# Editing an antibody Fv against a carboxypeptidase-like regulatory domain

Target, a carboxypeptidase-like regulatory domain-containing protein from Bacteroidota: MKRIFLSFIMIALLGMAYAGNNITKGNKSAVKPESSITLKGKIVDFSTGEALTGVEVEIDGTNLSTYSDLDGNFSFENLKPGEYSIIASFISYKKSLVENFKATSNRVVEIKMQND

Starting Fv (chains numbered sequentially and prefixed H: and L:, with target residues unprefixed): VH: DVQLQESGPSLVKPSQTLSLTCSVTGDSISRGKWSWIRKFPGNRLEYMGFVNMSGGTLYNPSLKSRISITRDTSKNQYYLDLNSVTTEDTATYYCANGNLYYWGQGTLVTVSA VL: DIVLTQSPATLSVTPGNSVSLSCRASQSVDVFLHWYQQKSHESPRLLIKYVKTLLSGIPSRFSGSGSGTDFTLSINSVETEDFGMYFCQQSDTQPWTFGGGTKLEIK

All structures and binding effects here are computed, and would take experiments to confirm.

## Mutant 1

With H:N52F, H:N97I and L:Y50S, predicted engagement of the target wanes sharply. No reliable pose emerges, so we have only the old contacts to go on. H:N52 hydrogen-bonds to Y67, H:N97 grazes N63, and L:Y50 hydrogen-bonds to D60 while lying against L97 and E99. Losing those bonds could hurt, but no single edit can be blamed.

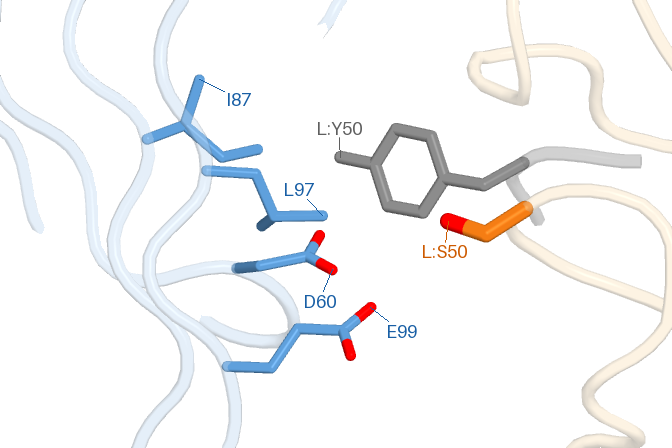
L:Y50S near D60, I87, L97 and E99, with the old side chain gray, the new one orange and target residues blue. These views use one predicted model apiece and draw its polar contacts as dashes; a bond that most other predictions lack is treated as absent in the text.

## Mutant 2

The combination H:R31Q, H:Y101R and L:V31I is worth a look, because it severely impairs predicted binding. In the incumbent, H:R31 makes a backbone hydrogen bond to N63, L:V31 brushes L97, and H:Y101 hydrogen-bonds to D60 while resting on D60 and G61. Arginine might seem a natural partner for aspartate, but perhaps cannot replace the ring's fit. The mutant's pose is too uncertain to tell.

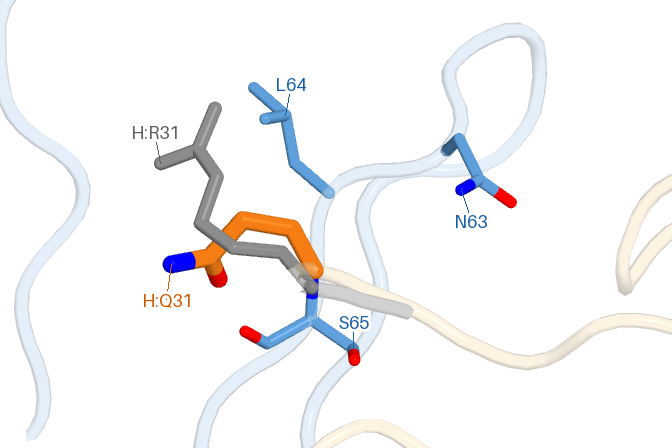
H:R31Q beside N63, L64 and S65, with the mutant laid onto the incumbent's pose.

## Mutant 3

The binder receives H:W34L, H:Y101Q and L:F32Q, and the computed outcome is a steep decline. Three aromatic contacts go at once: H:W34 on N63, H:Y101 on D60 and G61, and L:F32 on K95 and L97. Smaller side chains plausibly cover these surfaces poorly, though there is no trustworthy pose to check.

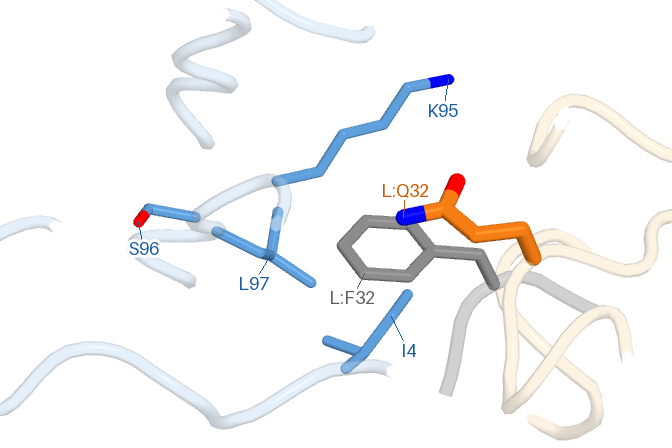
L:F32Q with target residues I4, K95, S96 and L97.

## Mutant 4

Honestly, the L:D92Y mutant looks like an improvement in the model. This CDR-L3 aspartate hardly reaches K95, whereas tyrosine packs against it and makes a backbone hydrogen bond to it. Lysine's long hydrocarbon stem probably suits a ring.

Elsewhere, H:K33 gains a backbone hydrogen bond to N63 and L:F32 reaches I87, while H:W34 leaves N63, H:M53 leaves Y67 and H:N99 loses its bond to the T62 backbone. This mutant becomes the incumbent.

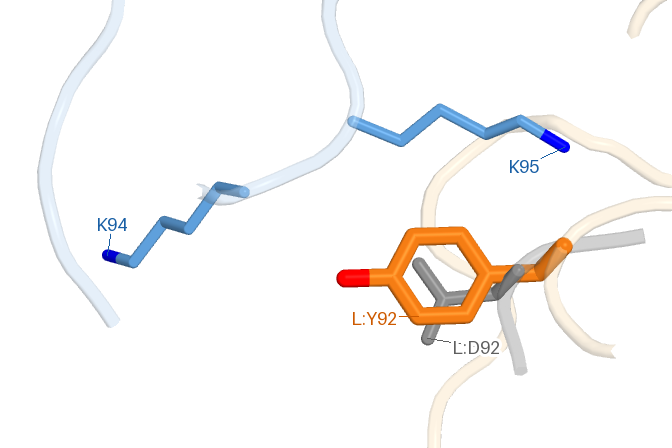
L:D92Y beside target residues K94 and K95.

## Mutant 5

The mutant with H:L58I, L:V31I and L:T93S is predicted to be a worse binder than the incumbent. L:I31 settles against L97, which valine only brushes, but L:F32 loses I87. The other two positions make no steady contact before or after, so the contacts leave the decline largely unexplained.

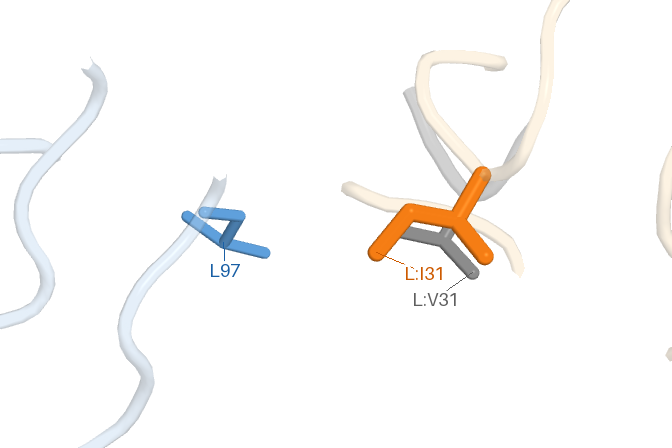
L:V31I next to target residue L97.

## Mutant 6

With L:Y50S alone, modelled engagement weakens. The CDR-L2 tyrosine hydrogen-bonds to D60 and covers D60, L97 and E99; serine just skims D60 and L97. It keeps a hydroxyl, but apparently lacks the reach and surface to do the same job. The drop is smaller than in mutant 1, which had further edits and a different background.

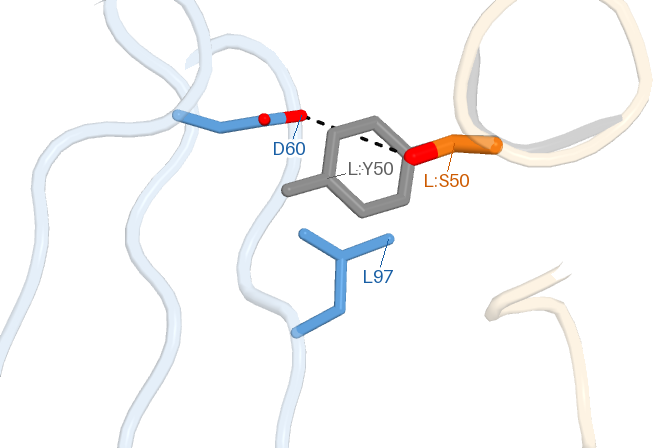
L:Y50S near D60 and L97, with the incumbent laid onto the mutant's pose.

## Mutant 7

Together, H:D27N, H:N99K and L:S91N merit a look, because they impair predicted binding. H:K99 trades a hydrogen bond to D60 for packing and a salt bridge with E58. H:N27 grazes N63, and L:N91 keeps the backbone bond to K95. Although H:W34 regains N63, L:F32 loses I87 and L:Y92 loses its backbone bond to K95. The new salt bridge is evidently not enough to carry this set.

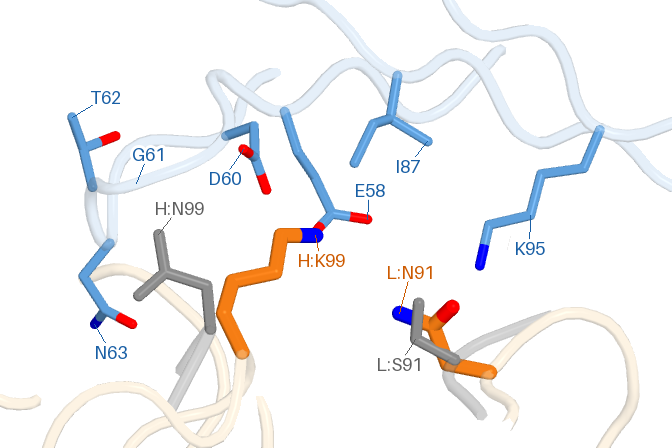
H:N99K and L:S91N with target residues including E58, D60 and K95.

## Mutant 8

The edit is H:G32N, and the expected outcome for binding is a decline. This CDR-H1 glycine lightly touches N63 and L64. Asparagine packs against N63, but H:K33 loses its backbone bond to that residue and L:F32 loses I87. A side chain here may disturb how the loop's backbone approaches the target.

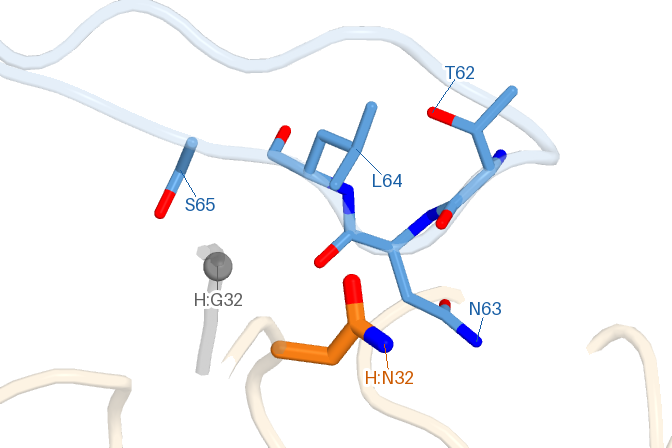
H:G32N beside T62, N63, L64 and S65.

## Mutant 9

Frankly, the H:Y101I, L:F32L and L:Y92H mutant looks like a long step backward in the prediction. Isoleucine cannot reproduce the H:Y101 hydrogen bond to D60. Leucine replaces the ring lying on I87, K95 and L97, and histidine shrinks the one on K95. Without a dependable pose, we can only suspect that both patches suffer.

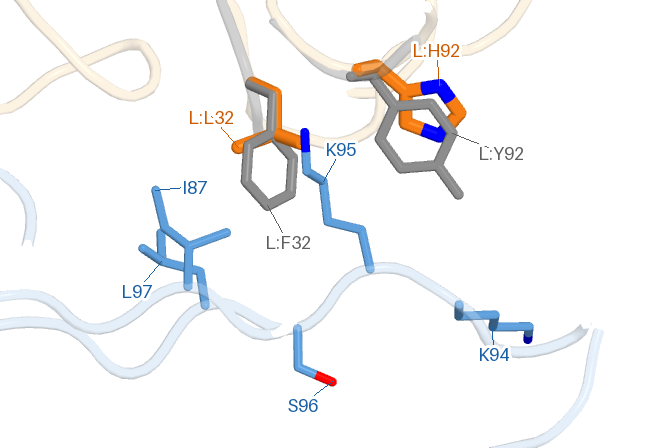
L:F32L and L:Y92H near I87, K95 and L97, with the mutant laid onto the incumbent's pose.

## Mutant 10

Carrying H:R31K, H:M53Q and H:N99M, this mutant is computed to bind better than the incumbent. H:Q53 hydrogen-bonds to S65, which methionine only grazes. In CDR-H3, H:M99 gives up a hydrogen bond to D60 and lies along E58 and D60. H:K31 loses arginine's packing on L64 and just brushes N63.

The backbone bonds from H:K33 to N63 and L:Y92 to K95 also go, as does the L:F32 contact with I87. The gains at H:Q53 and H:M99 may outweigh these losses, though neither is isolated. All three edits carry forward.

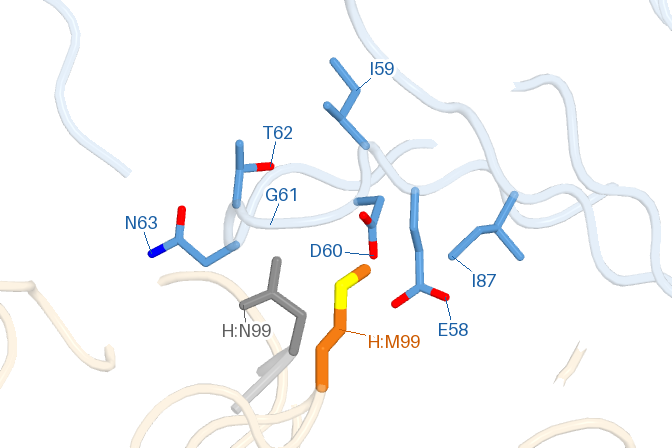
H:N99M with the target stretch from E58 to N63, and I87.

## Mutant 11

With H:M99N, L:T53K and L:Y92D, predicted engagement wanes. The two reversions give up packing on E58, D60 and K95, although H:N99 again hydrogen-bonds to D60. L:K53 loses threonine's hydrogen bond to E99 and, instead of pairing with that glutamate, skims S85 and N100. The pose shifts and L:F32 leaves S96, so the cause is hard to localize.

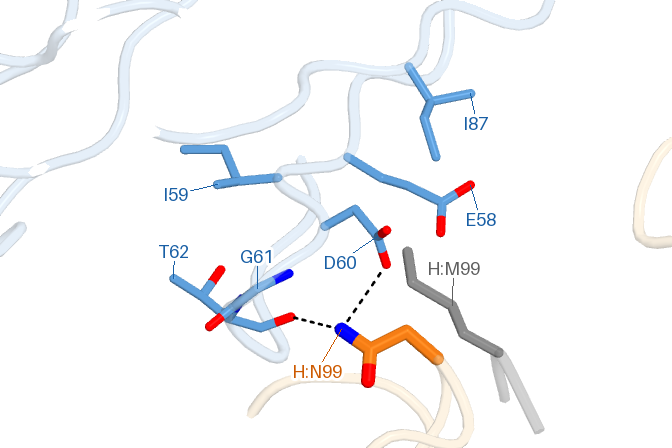
H:M99N with the target stretch from E58 to T62, and I87.

## Mutant 12

The set H:Q53E, H:M99N and L:Y92N deserves attention, because it weakens modelled binding. H:E53 loses the S65 hydrogen bond, and L:N92 scarcely reaches K95. H:N99 bonds to the T62 backbone instead of packing on E58 and D60. As in mutant 11, short polar residues seem poor substitutes for H:M99 and L:Y92.

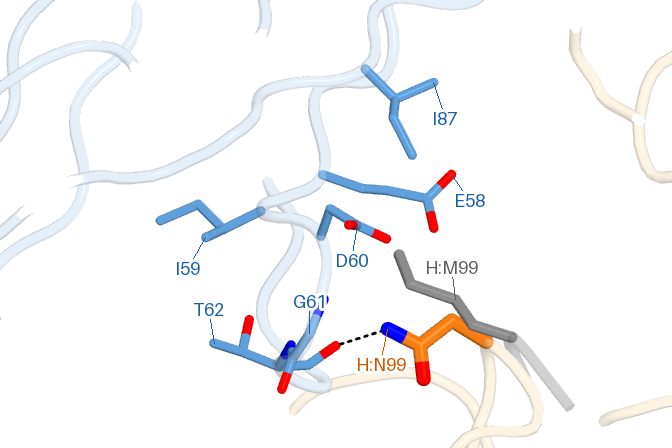
H:M99N near target residues including E58, D60 and T62.

## Mutant 13

The edits are H:S54F, L:T93S and L:W96F, and the predicted outcome is an improvement. In CDR-H2, H:S54 has no steady contact, whereas phenylalanine packs against Y67. H:W34 also returns to N63. L:S93, like the threonine it replaces, has no steady partner, and L:F96 loses tryptophan's faint touch on K95. The new aromatic pairing is the likeliest explanation, though it is not tested alone. All three edits join the incumbent.

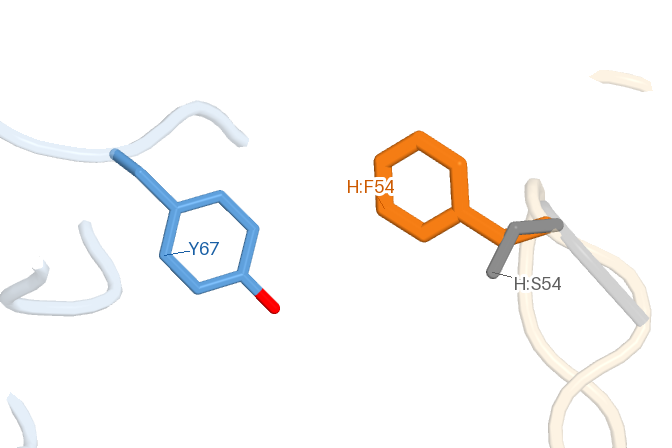
H:S54F beside target residue Y67.

## Mutant 14

Honestly, the H:G32I, H:K33Y and L:T53K mutant looks like a major setback in the model. In the incumbent, H:G32 bonds backbone to backbone with N63, H:K33 forms salt bridges with E56 and E58, and L:T53 grazes E99. The mutant cannot be placed with confidence, but tyrosine removes the charge for those bridges, and isoleucine may crowd the loop.

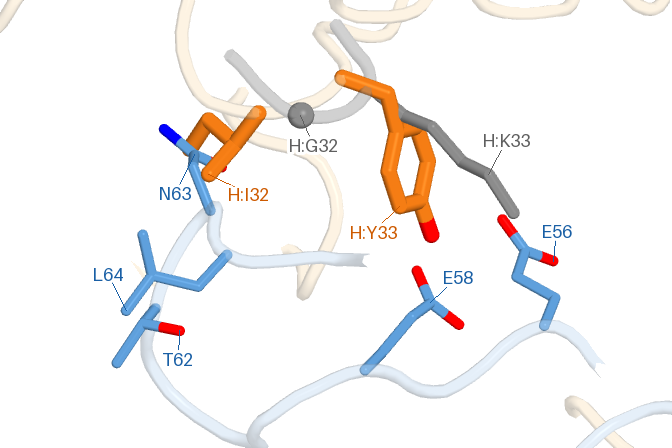
H:K33Y and H:G32I near E56, E58 and N63, with the mutant laid onto the incumbent's pose.

## Mutant 15

The H:K33N mutant is predicted to be a far worse binder than the incumbent. Short, neutral asparagine loses the salt bridges to E56 and E58 and only skims E58 and N63. H:D27 also loses its hydrogen bond to N63. Because this edit stands alone, it argues strongly that the lysine anchors the interface.

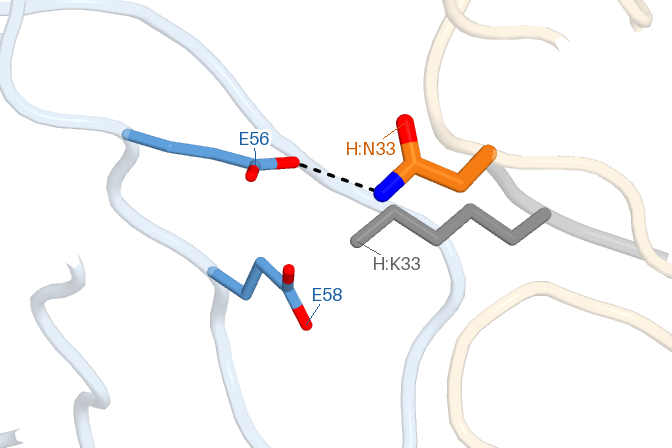
H:K33N facing target residues E56 and E58.

## The final design and what the target wants

The best design is mutant 13, predicted to bind far better than the start, with moderate confidence in its interface. It carries H:R31K, H:M53Q, H:S54F, H:N99M, L:D92Y, L:T93S and L:W96F.

Final sequence: VH: DVQLQESGPSLVKPSQTLSLTCSVTGDSISKGKWSWIRKFPGNRLEYMGFVNQFGGTLYNPSLKSRISITRDTSKNQYYLDLNSVTTEDTATYYCANGMLYYWGQGTLVTVSA VL: DIVLTQSPATLSVTPGNSVSLSCRASQSVDVFLHWYQQKSHESPRLLIKYVKTLLSGIPSRFSGSGSGTDFTLSINSVETEDFGMYFCQQSYSQPFTFGGGTKLEIK

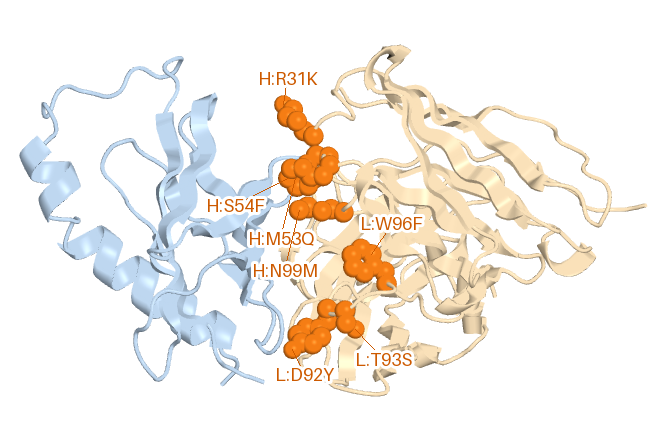
The whole final complex, with the target pale blue, the binder pale orange and side chains that differ from the start as orange spheres.

The predictions favor a long, positive side chain, H:K33, against E56 and E58. Nearby D60 is held by a salt bridge from L:K49 and hydrogen bonds from L:Y50 and H:Y101. They also favor aromatic cover from K95 to L97, supplied by L:F32, L:Y50 and L:Y92, with L:S91 adding a backbone bond to K95. At N63 they favor keeping H:G32 small, alongside the H:D27 hydrogen bond and H:W34 packing.

With less certainty, since these edits come in groups, they favor flexible, nonpolar H:M99 over E58 and D60, the H:Q53 amide at S65, and the H:F54 ring on Y67.

They disfavor removing the H:K33 charge, enlarging H:G32 or trimming the interface aromatics. Nor do they reliably reward opposite charges: beside K95, tyrosine does better than aspartate.